Side-chain substitutions in a minibinder designed against RimM

The starting design is a 74-residue minibinder that lays the third strand of its sheet alongside a strand of the target, the ribosome maturation factor RimM from a Gammaproteobacteria bacterium. All structures and binding outcomes here are computed estimates, untested by experiment.

Target sequence: MQSAITQSFVVVGRVSRPFGVKGWNHLTSFTDPPENLFQYRPWALRDERGDAADWNVVGDFSIQPKGNNMLVCFENCNSRDDADKYVNKLIGVPREVLPALDEQEHYWVDLLGVEVVNLESEHLGEVHDVAWNGAHPVLLVRDETEQDLMIPFIPEYVQKVDSRSKITVSWSRDWV

Starting design: SLEELRRRAEELGDGESLPDFPDVDGASISIEIIRYNGVTFVYFHVVNKDGDERYYSTSLENFERKYREILRAL

Binder Tyr55, Ser57 and Thr58 form backbone hydrogen bonds with target Ile63, Phe61 and Gly59, respectively. On the binder's first two strands, Glu32, Ile34, Tyr36, Phe41 and Tyr43 cover the target loop carrying Arg41 and Pro42. From its second helix, Arg65 and Lys66 form salt bridges with target Glu75 and Asp60. Each step makes substitutions in the running best, initially this design.

Step 1. Phe41Leu with Arg54Ser is flagged as probably tighter than the running best in the prediction. On the second strand, leucine keeps the phenylalanine's packing against target Gly59 but relinquishes Pro42 and Val57. On the third, serine loses the arginine's hydrogen bond to target Gln64. Binder Ile34 gains target Pro42, while binder Tyr36 releases Gln7. These changes, mostly losses, do not readily explain the improvement. Both substitutions are carried forward.

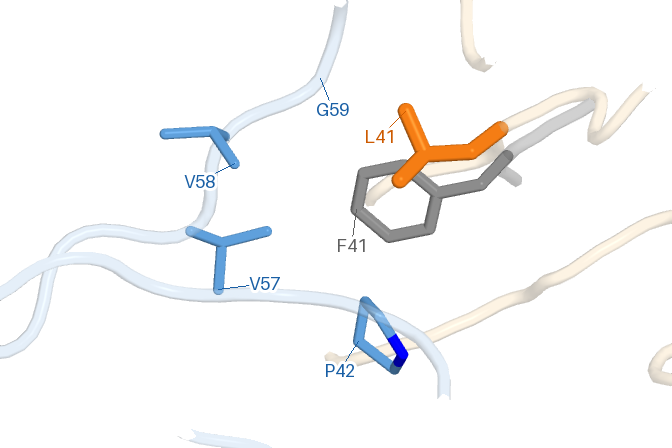
Phe41Leu beside target Pro42, Val57 and Gly59, with the old side chain gray, the new one orange and target residues blue. In every panel, a dashed line is a polar contact in that particular model; some don't hold up in repeat predictions, and the text doesn't count them.

Step 2. Once Ile34Glu is made, the predicted interaction is severely undermined. This first-strand isoleucine rests against target Arg41 and Pro42, and the variant cannot be placed with confidence. Although glutamate could in principle pair with the arginine, the position appears to need a nonpolar surface against the proline ring and the arginine's hydrocarbon stem.

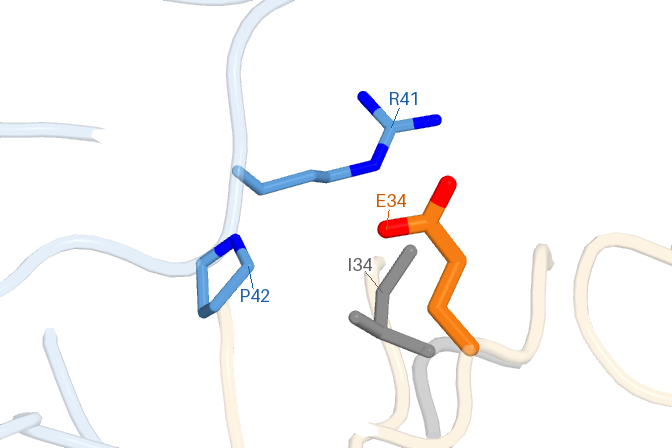
Ile34Glu with target Arg41 and Pro42.

Step 3. Asn37Ser, Lys66Met and Glu69Pro are evaluated together, and the computed call is strongly unfavorable. Binder Asn37, in a loop, has no lasting target contact, whereas helical Lys66 pairs with target Asp60 and Glu69 grazes target Ser62. No reliable complex emerges. Methionine cannot form the salt bridge and proline tends to disrupt helices, so either could contribute.

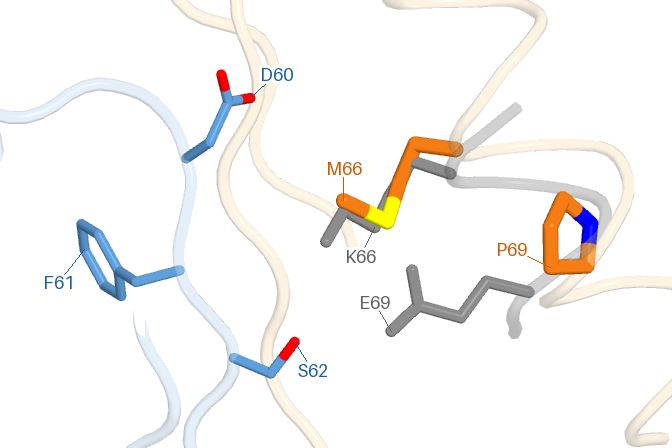
Lys66Met and Glu69Pro near target Asp60, Phe61 and Ser62.

Step 4. For Ser57Gln, Asn62Tyr and Lys66Met, the predicted call is far worse. Binder Ser57 lies against target Phe61 within the strand pairing, and loop residue Asn62 skims target Asp60 and Glu75. The variant's placement is uncertain. Glutamine may crowd the paired strands, although the added tyrosine and the loss of the lysine's charge confound that reading.

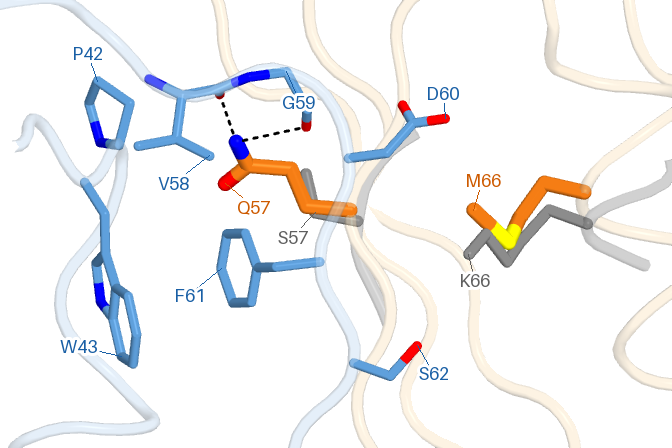
Ser57Gln and Lys66Met with the target segment from Val58 to Ser62.

Step 5. With Glu53Gln, Ser57Ala and Ser59Val, predicted affinity is greatly improved over the running best. All lie on the third strand. Ala57 gives up the serine's hydrogen bond to target Gly59 but retains its backbone bond and packing with Phe61. Val59 now packs against target Gly59 and bonds to its backbone, while Gln53 only brushes target Pro65 and Met70. Binder Tyr43 switches its hydrogen bond from the backbone of target Phe38 to that of Trp43. A less polar, more regular strand may explain the gain, though no substitution is isolated. All three are kept.

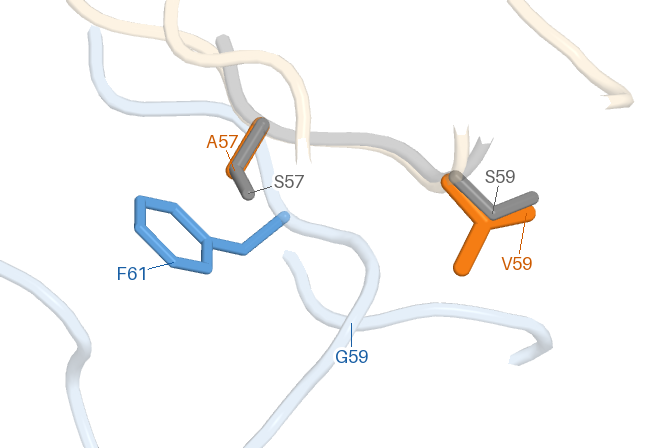
Ser57Ala and Ser59Val beside target Gly59 and Phe61.

Step 6. The prediction flags Glu32Phe, Leu41Phe and Tyr56Ile as probably much looser than the running best. No dependable arrangement is found, and the new side chains cannot reproduce the salt bridge from binder Glu32 to target Arg41 or the hydrogen bond from binder Tyr56 to target Gln64. Since the starting design accommodates Phe41, these polar losses seem likelier causes.

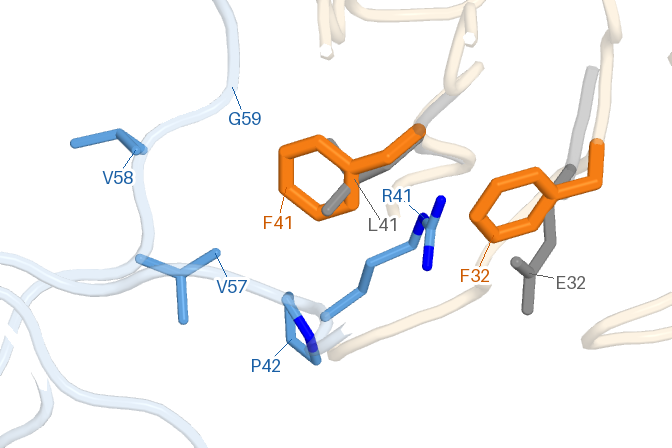
Leu41Phe and Glu32Phe with target Arg41, Pro42 and Val57.

Step 7. Once Tyr55Asn is made, the modeled interaction is sharply weakened. The tyrosine lies against target Phe38, Ile63 and Met70, and without it the binder has no convincing placement. Asparagine could still offer the backbone bond to Ile63, which suggests that what matters is the large ring covering this hydrophobic patch.

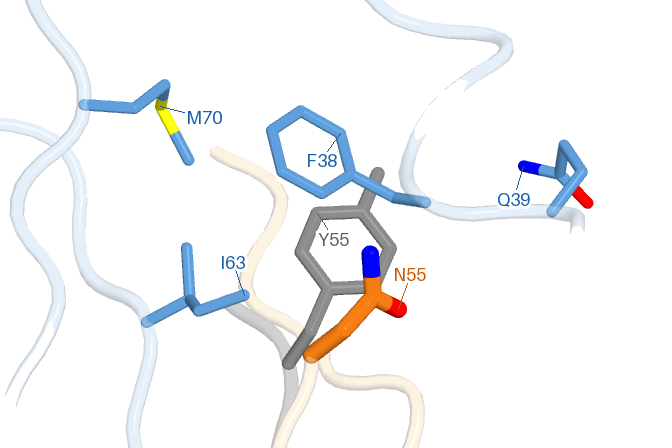
Tyr55Asn with target Phe38, Ile63 and Met70.

Step 8. Asp52Asn is evaluated for its effect on binding, and the computed call is neutral. At this end of the third strand, a glancing contact with target Pro65 becomes closer packing. Neither that contact nor the charge appears to matter much, and Asp52 stays.

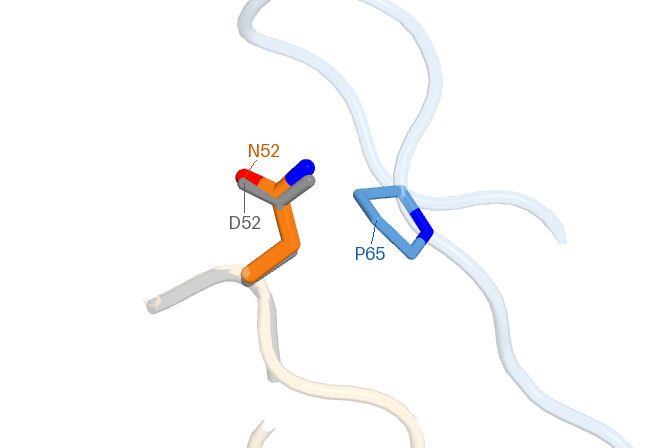
Asp52Asn beside target Pro65.

Step 9. For Tyr43Val, Tyr55His and Tyr56Phe, the modeled call is far worse. Binder Tyr43 ordinarily contacts target Arg41, Pro42, Trp43 and Phe61, but the variant's contacts cannot be trusted. Valine shortens that reach, histidine offers the hydrophobic patch a smaller, more polar ring, and phenylalanine lacks a hydroxyl for target Gln64. Their separate costs are unknown.

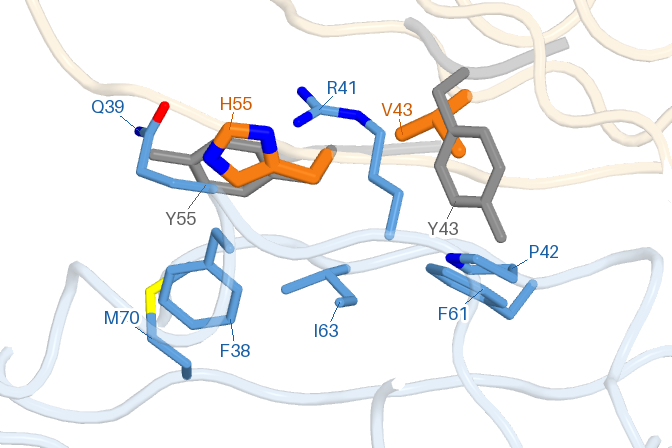
Tyr55His and Tyr43Val among target Phe38, Arg41, Phe61 and Ile63.

Step 10. With Tyr43Phe and Glu69Lys, expected affinity is greatly diminished versus the running best. The first removes the hydroxyl that bonds to the backbone of target Trp43, and the second reverses the charge of a helix residue now hydrogen-bonded to target Ser62. The model settles on no clear complex, and either change could be responsible.

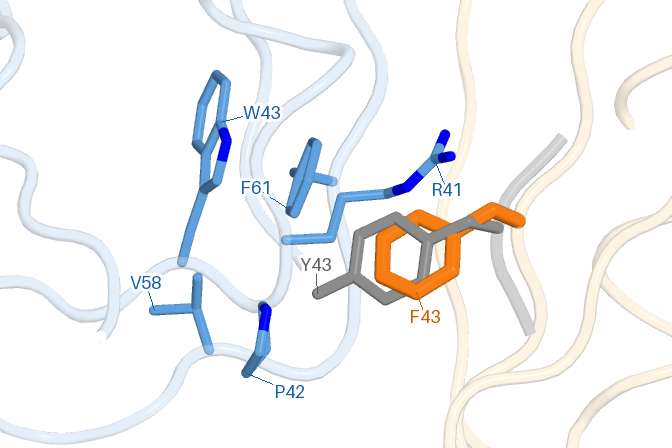
Tyr43Phe with target Arg41, Pro42, Trp43 and Phe61.

Step 11. Ile34Leu is flagged in the prediction as probably tighter than the running best. Leucine covers the same target residues, Arg41 and Pro42. Elsewhere, binder Tyr43 releases target Trp43 and Phe61, and binder Val59 loses its backbone bond to target Gly59, so those contacts appear dispensable. Leucine's different branching may fit the loop better, but the contacts alone do not explain the gain. Leu34 is carried forward.

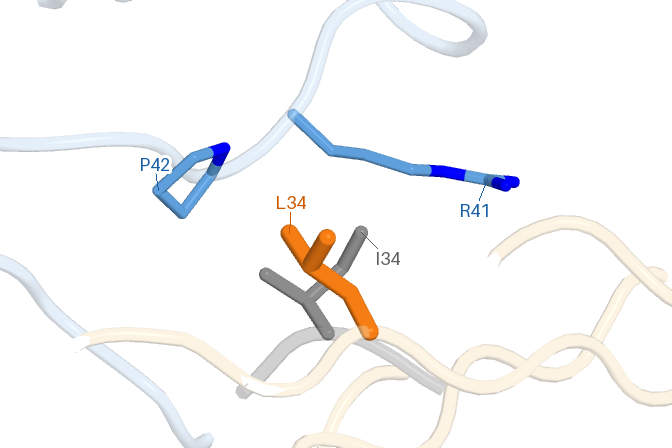
Ile34Leu with target Arg41 and Pro42.

Step 12. Once Tyr43Glu and Thr58Arg are made, the computed interaction is heavily undermined. No credible binding geometry remains. Glutamate replaces a ring lying against target Arg41, and arginine replaces a compact strand residue bonded to target Gly59 and Asp60. Both new charges look complementary to their neighbors, so shape and packing may count for more here.

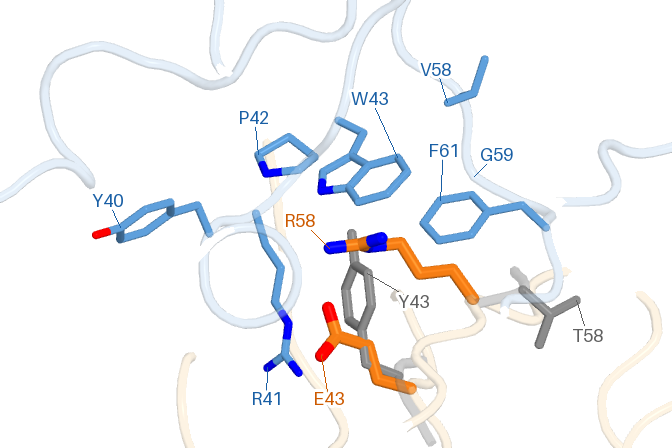
Thr58Arg and Tyr43Glu near target Arg41, Pro42, Gly59 and Phe61.

Step 13. Leu34Tyr and Tyr36His are evaluated as a pair, and the predicted call is unfavorable. Tyr34 only grazes target Arg41 and loses Pro42. Binder Tyr36, which in the running best again bonds to target Gln7 and lies against Pro42 and Val57, gives way to a histidine without persistent contact. Binder Tyr43 regains target Phe61 and Val59 its backbone bond, apparently too little to offset the first strand's losses.

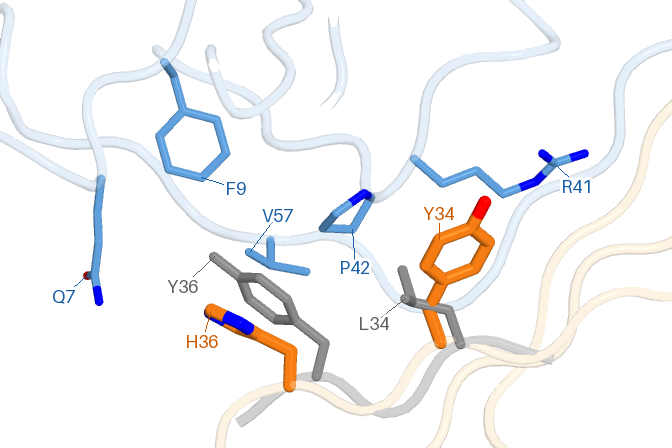
Tyr36His and Leu34Tyr with target Gln7, Arg41, Pro42 and Val57.

Step 14. For Tyr36Trp, Leu41Phe and Thr58Ala, the computed call is no real difference. Trp36 exchanges the hydrogen bond to target Gln7 for one to Glu96 and adds packing against Phe9 and Pro94, while Phe41 covers target Pro42, Val57 and Gly59. Ala58 keeps the backbone bond to Gly59. Target Asp60 loses its bonds to binder Thr58 and Lys66 but gains others with Val59 and Asn62. Gains and losses may cancel, and the running best is unchanged.

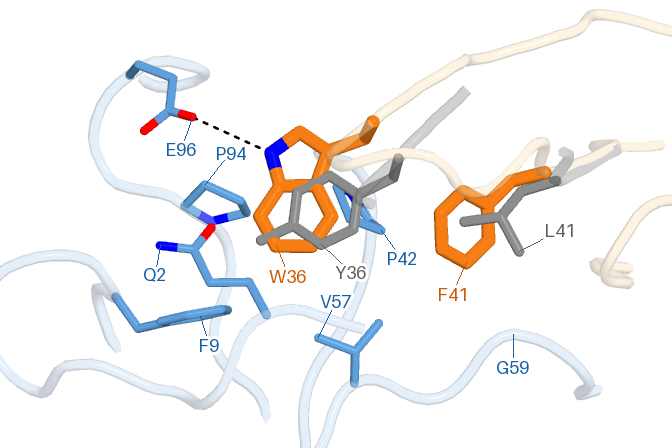
Tyr36Trp and Leu41Phe among target Phe9, Pro42, Val57, Pro94 and Glu96.

Step 15. With Ala57Leu, predicted affinity falls far below that of the running best. Alanine sits against target Phe61 where the two backbones pair, and the leucine variant cannot be positioned reliably. The likely reason is a lack of room, with the larger side chain holding the strands apart.

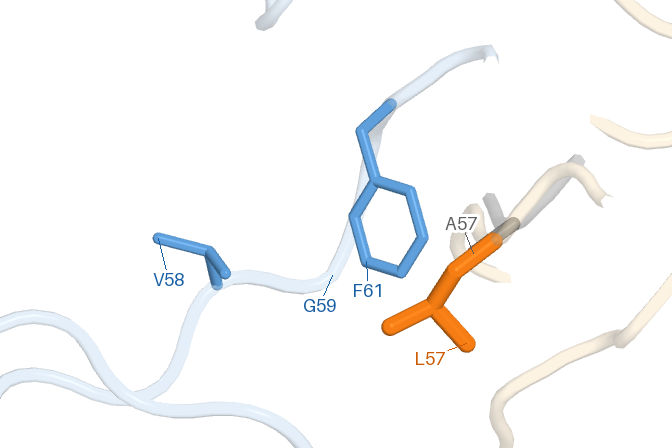
Ala57Leu with target Val58, Gly59 and Phe61.

Step 16. The prediction flags Tyr36Glu with Asn62Tyr as probably far looser than the running best. The binder's location becomes uncertain. Glutamate puts a charge where the ring meets nonpolar target Pro42 and Val57, a plausible penalty. Binder Asn62 hardly reaches target Glu75, yet tyrosine there also accompanies the decline in step 4 and cannot be excluded as a cause.

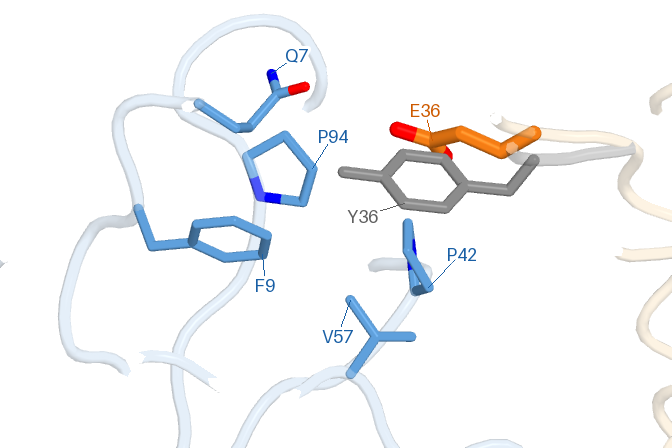
Tyr36Glu near target Gln7, Phe9, Pro42 and Val57.

Step 17. Once Ala57Tyr is made, the expected interaction is drastically weakened. The alanine's close fit against target Phe61 gives way to an ill-defined complex. Aromatic bulk fares like leucine, and like glutamine in its combination, supporting the inference that size limits this position.

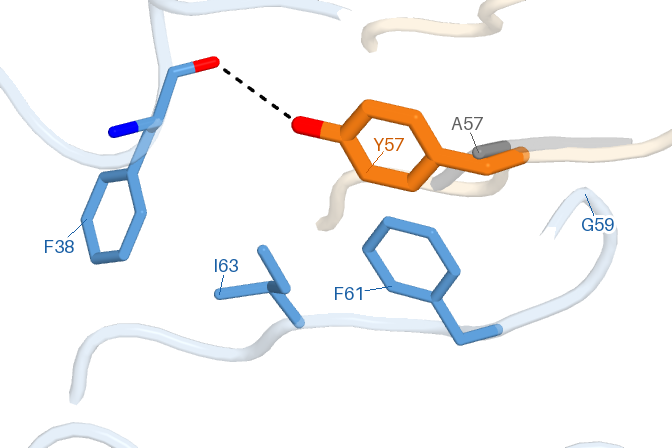
Ala57Tyr with target Phe38, Gly59, Phe61 and Ile63.

The overall best is the design from step 11, predicted to bind far better than the start. It carries Ile34Leu, Phe41Leu, Glu53Gln, Arg54Ser, Ser57Ala and Ser59Val.

Final design: SLEELRRRAEELGDGESLPDFPDVDGASISIEILRYNGVTLVYFHVVNKDGDQSYYATVLENFERKYREILRAL

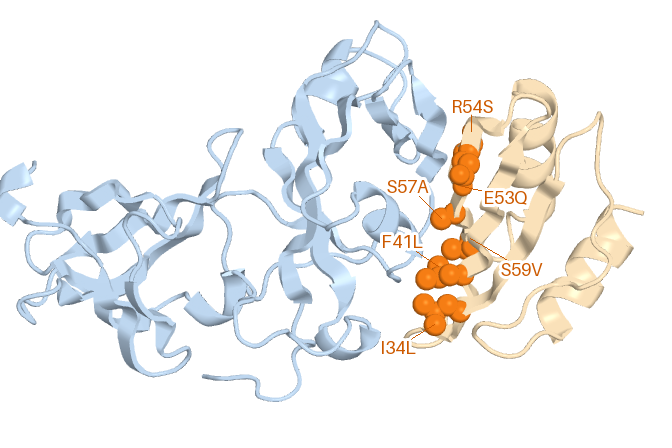
The final complex, with the target pale blue, the binder pale orange and side chains that differ from the start as orange spheres.

The predictions favor a binder whose third strand pairs with the target backbone from Gly59 to Ile63. Binder position 57 should stay small, as alanine is, and position 55 should offer a large ring, here tyrosine, to target Phe38, Ile63 and Met70. Against target Arg41 and Pro42, they favor an aliphatic residue at binder position 34, with leucine ahead of isoleucine. Evidence from combined substitutions, which is less certain, supports tyrosine or tryptophan at binder position 36, tyrosine at 43, and keeping the polar contacts of Glu32, Tyr56 and Glu69. Binder position 52 accepts aspartate or asparagine. The predictions disfavor bulk at 57, a small polar residue at 55, and glutamate in place of the packing side chain at 34, and probably at 36 and 43, even where a target arginine lies close by.